# Nanobody substitutions against tumor necrosis factor ligand superfamily member 4

Target sequence: MLEFTEPISGRGSAFSGPGAEMEAKKQEVPPQYPPIQSIRVQFTRCENEKGCIITSPNNEETMKVQDNSIIINCDGFYLISLKGYFSEELSLSLYYRKGRKPLFSLSKVTSVDSIGVAYLAFKDKVYFNVTTHSTSYKDIQVNGGELILIHQNPGGFCAY

Starting nanobody, numbered sequentially along the chain: QVQLQESGGGLVQAGGSLRLSCAASGNIYIFPDMGWYRQAPGKERELVASINFLGSTNYADSVKGRFTISRDNAKNTVYLQMNSLKPEDTAVYYCAAAEGLVKIGKILKEEDYDYWGQGTQVTVSS

The two are predicted to dock like this:
């Protein structure tokens, strides 16, 4: 019985030639278990046909906001919590992928308070759209606007 | 396009058993909620059983203790094991699946399901 173990191919460092050694090394530190993917964002200032502004107040979140959208890196089920009070009536949708119906829609409401589960996949992007019906204001203010996503099932595909 | 395809229907004597399967195909997600409905001639379609992504189940009173719903997420398939069948169970059985956000604690109504199969006939003879 024969075990073949090759050292990691030497990437050039300033002093060593290729294939030498060392590495033996084996190896870089084994990865730690990946952190649970989650994010908490605040959302404010909703505009007709444009959505709401999303900000991440904690820079240490394991997920990111990019281009006013939450970026999904891992396939799986997500717990999604959405809360907020609106300064006037609107219709609100939460989208995740072009060409698909929204994850969530409410028509003609002044508040939202929902917690549920949806399946999201790598490269999905979660964002708002809103429709107003009778206001000339550009912005609808949001009190306590909060959106939380928590990835629920380990072991699915992820790419960072 | 998501498509649901039922199988396993047929003719069976009262007291017998059948197992229905529903496989999802196309550009597929794992659905937060899947279920089985049935429609007998002259009646409205009614829930038989549903199962969510956590495995929590809901059954119509008329089938409790006799039917078991289960799902296999790796195969994107839902099953209905039907035991102790009665003539009253004769119906077309439909598979249904919900996409999108499913609220915690919500028992879905028929209108909440986004995709439906074509149906499979189950006939239970006396």
């Amino acid at each position: 019985m024969l075990e073949f173990t090759e050292p990691i191919s030497g990437r050039g460092s300033a002093f060593s030639g290729p294939g030498a050694e060392m590495e033996a090394k084996k190896q870089e530190v084994p990865p730690q278990y990946p952190p649970i993917q989650s994010i908490r964002v605040q959302f404010t200032r909703c505009e007709n046909e444009k959505g709401c502004i999303i900000t991440s107040p904690n820079n240490e979140e394991t997920m990111k906001v990019q281009d006013n959208s939450i970026i999904i890196n891992c396939d799986g089920f997500y717990l999604i919590s959405l809360k907020g009070y609106f300064s006037e009536e609107l219709s609100l949708s939460l989208y995740y992928r072009k060409g698909r119906k929204p994850l969530f829609s409410l028509s003609k409401v002044t508040s939202v308070d929902s917690i549920g589960v949806a399946y999201l996949a790598f490269k999905d992007k979660v964002y708002f759209n809103v429709t107003t019906h009778s206001t000339s204001y550009k912005d609808i203010q949001v009190n306590g606007g909060e959106l939380i996503l928590i990835h629920q099932n380990p072991g699915g595909f992820c790419a960072y | 396009q998501v498509q649901l395809q039922e199988s396993g229907g047929g003719l069976v004597q009262a007291g017998g058993s059948l197992r229905l399967s529903c496989a999802a195909s196309g550009n597929i997600y794992i659905f937060p909620d899947m279920g089985w409905y049935r429609q007998a001639p002259g009646k409205e379609r009614e829930l038989v059983a549903s199962i969510n992504f956590l495995g929590s189940t809901n059954y119509a009173d008329s089938v409790k203790g006799r039917f078991t719903i289960s799902r296999d997420n790796a195969k994107n398939t839902v099953y209905l094991q039907m035991n102790s069948l009665k003539p009253e169970d004769t119906a077309v059985y439909y598979c249904a699946a919900a996409e999108g956000l499913v609220k915690i604690g919500k028992i879905l109504k028929e209108e909440d399901y986004d995709y439906w199969g074509q149906g499979t006939q189950v006939t239970v003879s006396s």

All structures and binding effects described here were predicted by computation, and none was measured.

## G100T + I104E

The calculation strongly disfavored G100T + I104E relative to the starting design, the initial reference. In the binder's CDR3, Gly100 had grazed target Leu103, Val117 and Ala118, while Ile104 had packed against target Leu79, Ile115 and Gly116 and formed a backbone hydrogen bond with Ile115. The variant had no reliable pose. Crowding by threonine or a charge on a nonpolar patch could have been responsible.

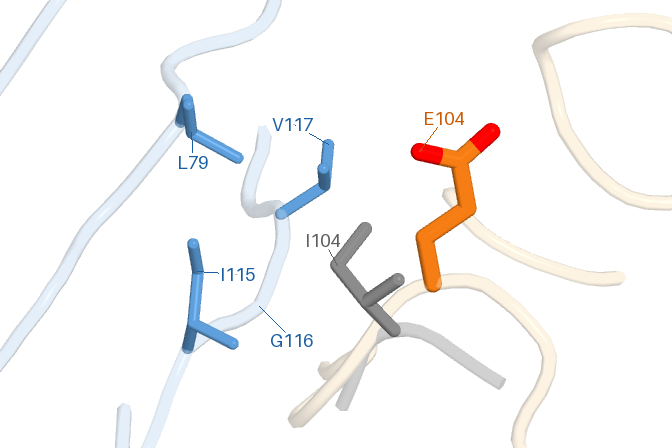
I104E overlaid on the earlier pose near target Leu79, Ile115, Gly116 and Val117, with the old side chain gray, the new one orange and the target blue. Only one of the repeated predictions is pictured each time, with dashes for its possible hydrogen bonds; the discussion ignores those that don't recur across predictions.

## Y29F + D114T

Y29F + D114T was also strongly disfavored. Binder Tyr29, in CDR1, had hydrogen-bonded to target Arg97 and Arg100 and rested against both and Tyr119. Binder Asp114, in CDR3, had formed a salt bridge with target Lys101. Removing a hydroxyl and a negative charge plausibly cost the binder its hold on these basic residues, though the model could not place the variant with confidence.

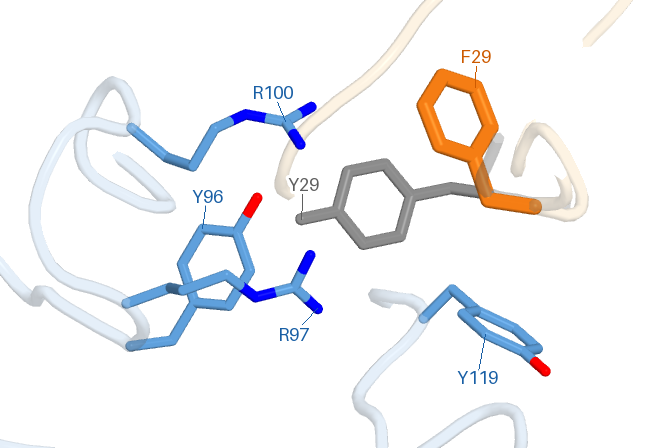
Y29F with target Tyr96, Arg97, Arg100 and Tyr119.

## I30Y + L101R

I30Y + L101R fell far behind the reference in the calculation and yielded no dependable pose. Binder Ile30, in CDR1, had lain against target Phe77 and Tyr119. Binder Leu101, in CDR3, had nestled among target Ile80, Leu103, Phe104 and Gly116, its backbone hydrogen-bonded to Leu103. Arginine was probably ill-suited to that hydrophobic site, although the bulkier tyrosine may have contributed.

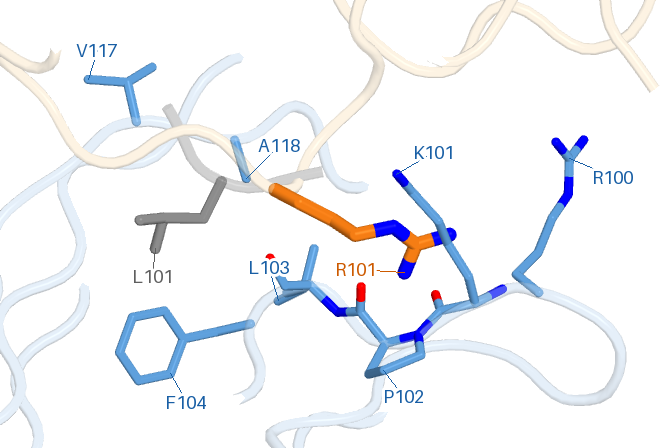
L101R overlaid on the earlier pose near target Arg100, Leu103, Phe104 and Val117.

## I30L + F31V

The calculation weighed heavily against I30L + F31V. Binder Ile30 had packed on target Phe77 and Tyr119, whereas neighboring Phe31 had only brushed Phe77. Both replacements stayed hydrophobic, yet no reliable pose emerged. The contacts did not explain so large an effect; CDR1 may have changed shape.

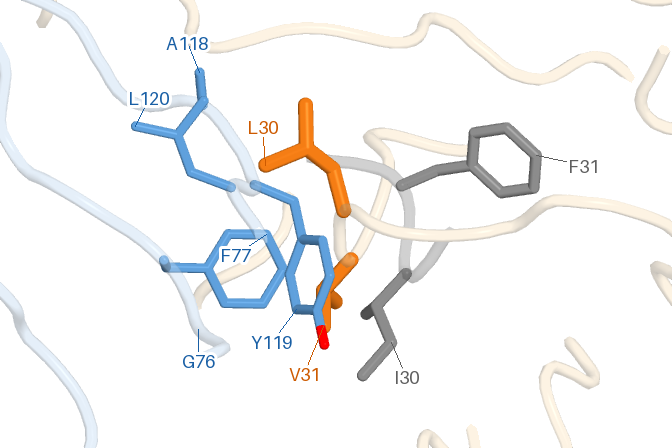
I30L + F31V overlaid on the earlier pose near target Phe77, Ala118 and Tyr119.

## I30P + L101F

I30P + L101F was strongly favored and became the reference. Binder Pro30 kept isoleucine's contacts with target Phe77 and Tyr119. Binder Phe101 retained all of leucine's contacts, including the backbone bond, and also reached target Ser114 and Ile115. The ring probably filled the site more completely, and proline may have stiffened CDR1, but neither was tested alone.

The gain came despite losses elsewhere. Binder Tyr29 gave up its hydrogen bond to target Arg97 and its packing on Arg100, and binder Glu99 lost a hydrogen bond to target Tyr96.

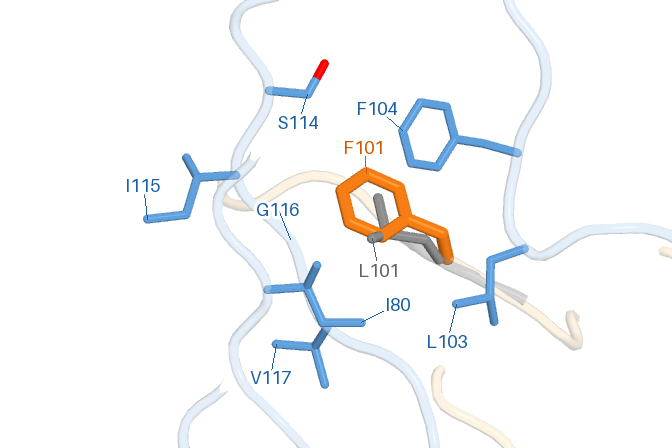
L101F with target Ile80, Leu103, Phe104, Ser114, Ile115 and Gly116.

## P32W + F101L

Against the new reference, P32W + F101L was heavily disfavored. Binder Pro32, in CDR1, had packed on target Phe77, and Phe101 had occupied the hydrophobic site. The variant could not be placed reliably. Because Leu101 had supported a pose in the starting design, the large tryptophan was a plausible culprit, perhaps compounded by losing the ring at 101.

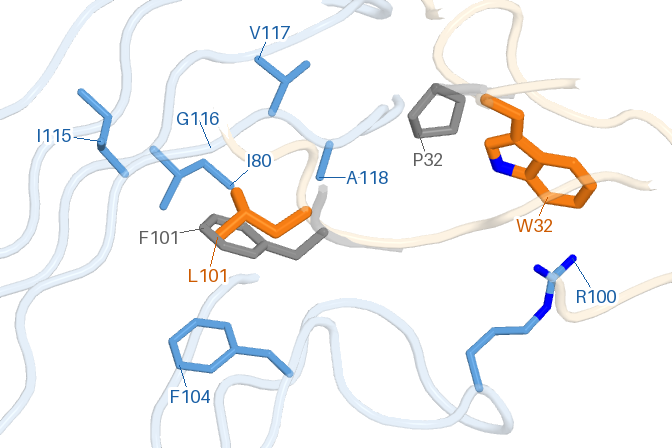
P32W + F101L overlaid on the earlier pose near target Ile80, Phe104, Ile115 and Val117.

## I104H + D114Y

The calculation strongly disfavored I104H + D114Y. Binder His104 kept the backbone bond and packing with target Ile115 but lost isoleucine's contacts with Leu79 and Gly116. Binder Tyr114 found no stable partner to replace the salt bridge to target Lys101. The pose shifted, and binder Glu99 lost its salt bridge to target Arg100. Both nonpolar packing and charge pairing appeared to suffer.

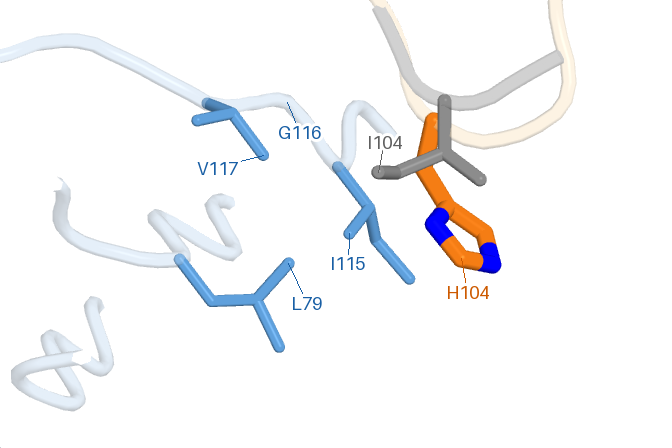
I104H with target Leu79, Ile115, Gly116 and Val117.

## I104F + D114Y

I104F + D114Y likewise came out strongly disfavored. Binder Phe104 preserved isoleucine's contacts and added target Val117, while binder Lys103 gained packing on target Ser114. Binder Tyr114 again made no lasting contact. The lost salt bridge, shared with the preceding variant, could explain the result, but so could a poor fit of rings at 104.

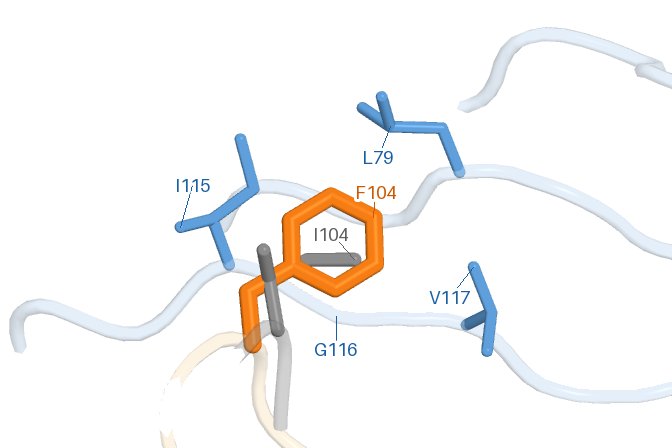
I104F with target Leu79, Ile115, Gly116 and Val117.

## P30R + P32S

P30R + P32S was disfavored by the calculation. Binder Arg30 still packed on target Tyr119 but lost Phe77, which binder Ser32 only grazed. Binder Tyr29 also lost contact with target Ala121. The prolines had apparently covered the Phe77 ring better than these more flexible, polar residues could.

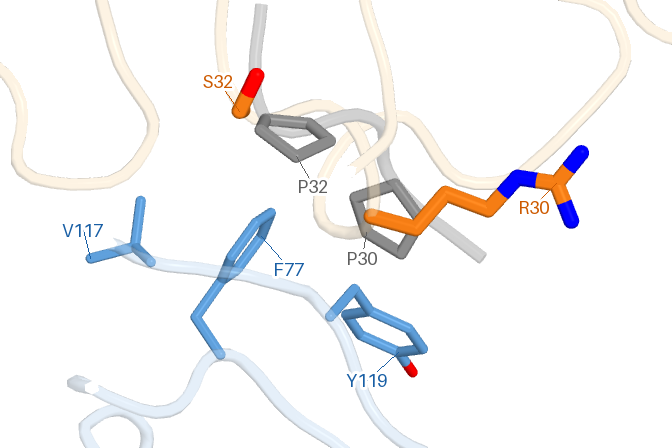
P30R + P32S with target Phe77, Val117 and Tyr119.

## F101V + V102W

The calculation went strongly against F101V + V102W, leaving no trustworthy pose. Binder Phe101 and Val102 had made backbone hydrogen bonds to target Leu103 and Val117, respectively. Valine may have underfilled the site held by Phe101, and tryptophan may have obstructed the close approach those bonds required.

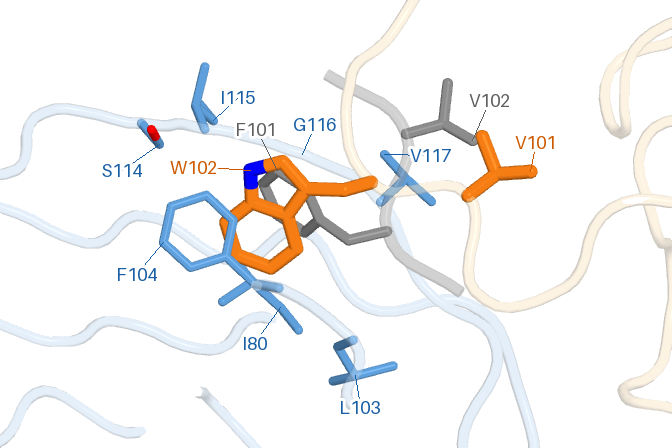
F101V + V102W with target Ile80, Leu103, Phe104, Ile115 and Val117.

## F31H + E99D

F31H + E99D was strongly disfavored. Binder Phe31 had lightly touched target Phe77, and Glu99, in CDR3, had paired with target Arg100. No confident placement was obtained. Aspartate kept the charge on a shorter arm, while histidine made position 31 more polar. This second setback involving Phe31 suggested a role in supporting CDR1, without isolating it.

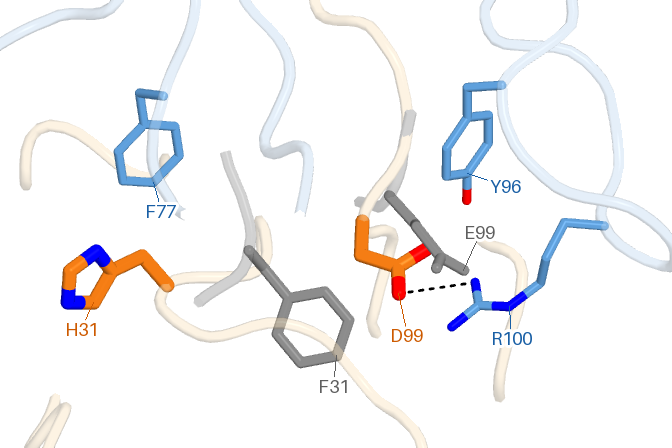
F31H + E99D with target Phe77, Tyr96 and Arg100.

## F53I + I104Y

The calculation placed F53I + I104Y far below the reference. In the binder's CDR2, Ile53 kept phenylalanine's contact with target Phe77 but lost Val117. Binder Tyr104 held its backbone bond and packing with target Ile115 but lost Leu79 and Gly116. New packing of binder Leu54 on target Val117, and binder Lys103 on target Ser114, evidently did not compensate. Binder Asp114 was unchanged here, adding to the suspicion that rings fitted poorly at 104.

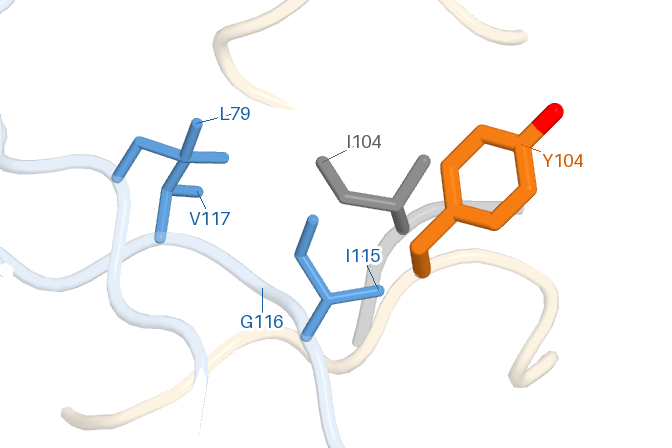
I104Y with target Leu79, Ile115, Gly116 and Val117.

## L54R + E99S

The calculation favored L54R + E99S, which became the reference. In CDR2, binder Leu54 had lacked a stable contact, whereas Arg54 reached target Gln152 with a hydrogen bond. Binder Ser99 gave up the salt bridge to target Arg100 and made no lasting contact. Binder Tyr29 gained packing on target Tyr96 and a hydrogen bond to target Asp124.

These new contacts may have supplied the gain. The Glu99 salt bridge was dispensable here, so its possible loss was unlikely to explain F31H + E99D by itself.

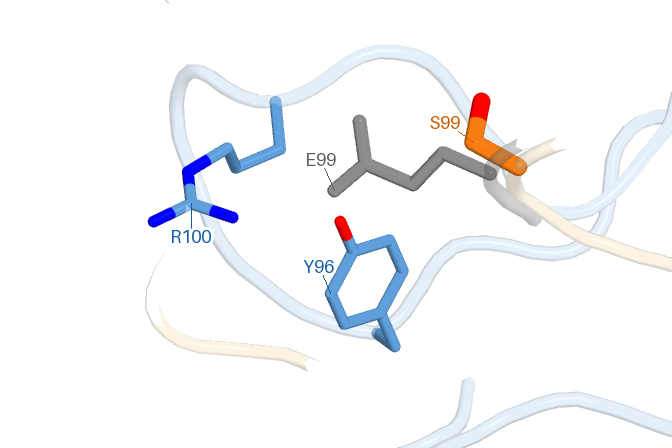
E99S with target Tyr96 and Arg100.

## F31Y + I104Q

F31Y + I104Q was heavily disfavored, with no reliable pose. The substitutions added a hydroxyl to binder Phe31, at the edge of target Phe77, and replaced binder Ile104, which had packed on target Leu79, Ile115 and Gly116, with a polar side chain. Either could have disturbed a nonpolar environment.

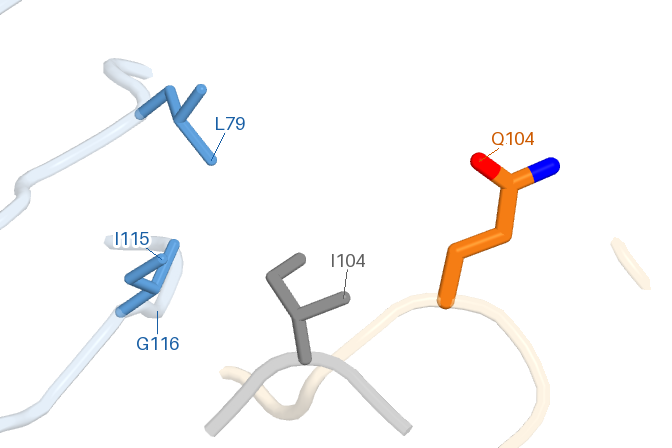
I104Q overlaid on the earlier pose near target Leu79, Ile115 and Gly116.

## Y29D + D33Q

Y29D + D33Q was favored and carried forward as the reference. Binder Tyr29 had packed on target Tyr96, Tyr119, Ala121 and Asp124, hydrogen-bonding to the last. Asp29 kept only Tyr119 of these but formed salt bridges with target Arg97 and Arg100. CDR1 position 33 had no stable target contact before or after, and binder Phe53 gained packing on target Gln152. Charge pairing with the arginines was the likeliest explanation, although an indirect effect of Gln33 remained possible.

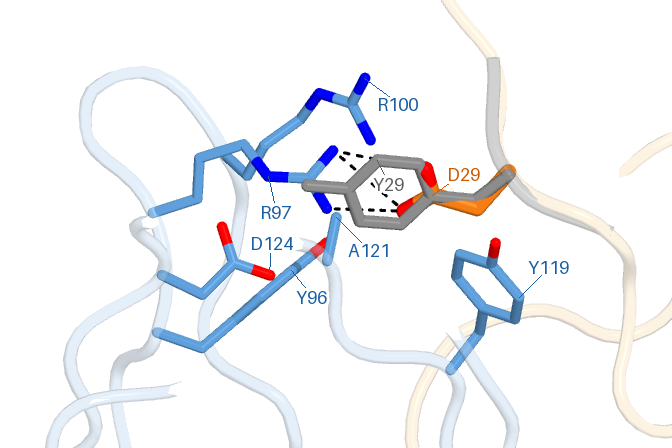
Y29D with target Tyr96, Arg97, Arg100, Tyr119, Ala121 and Asp124.

## P32T + F101S

The calculation strongly disfavored P32T + F101S. Binder Pro32 had covered target Phe77, and Phe101 had filled the site around target Ile80, Leu103 and Phe104. With small polar residues at both positions, no dependable pose remained, probably because too much hydrophobic packing was lost.

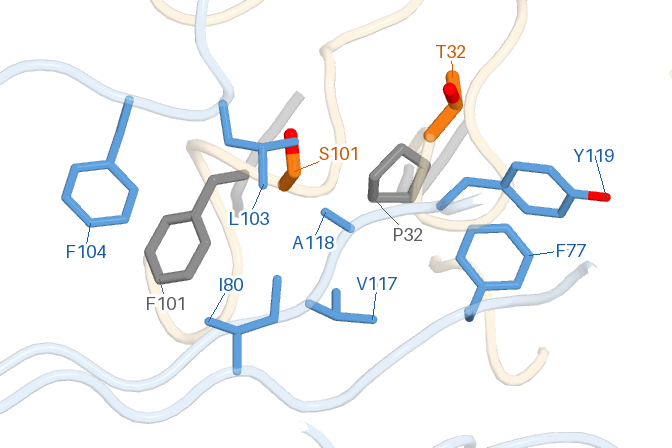
P32T + F101S overlaid on the earlier pose near target Phe77, Ile80, Leu103 and Phe104.

## The final design and the target's preferences

The best design combined Y29D + I30P + D33Q + L54R + E99S + L101F. It had a confidently modelled interface and was strongly favored over the start.

Final sequence: QVQLQESGGGLVQAGGSLRLSCAASGNIDPFPQMGWYRQAPGKERELVASINFRGSTNYADSVKGRFTISRDNAKNTVYLQMNSLKPEDTAVYYCAAASGFVKIGKILKEEDYDYWGQGTQVTVSS

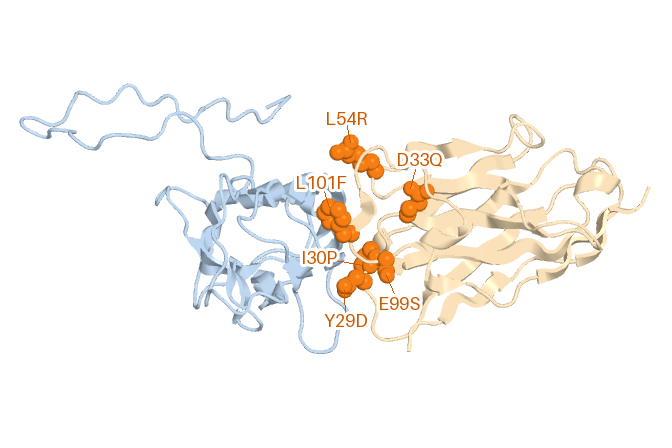
The final complex, with the target pale blue, the binder pale orange and side chains that differ from the start as orange spheres.

The predictions favored a hydrophobic CDR3 whose backbone at binder positions 101, 102 and 104 hydrogen-bonded to target Leu103, Val117 and Ile115. Phenylalanine was preferred at binder 101, against target Ile80, Leu103 and Phe104, and isoleucine at binder 104, against target Leu79, Ile115 and Gly116. Binder Pro30, Pro32 and Phe53 supplied nonpolar cover for target Phe77. The target's basic loop was best matched by an acid and a polar partner, with binder Asp29 pairing with Arg97 and Arg100, and binder Asn27 hydrogen-bonding to Arg100.

Because substitutions came in pairs, the cautions applied to combinations. The predictions disfavored variants with small or charged residues at binder 101, polar or aromatic residues at 104, tryptophan at 32 or 102, or threonine at 100. They also favored keeping binder Phe31 and Asp114, although neither was a prominent contact in the final model.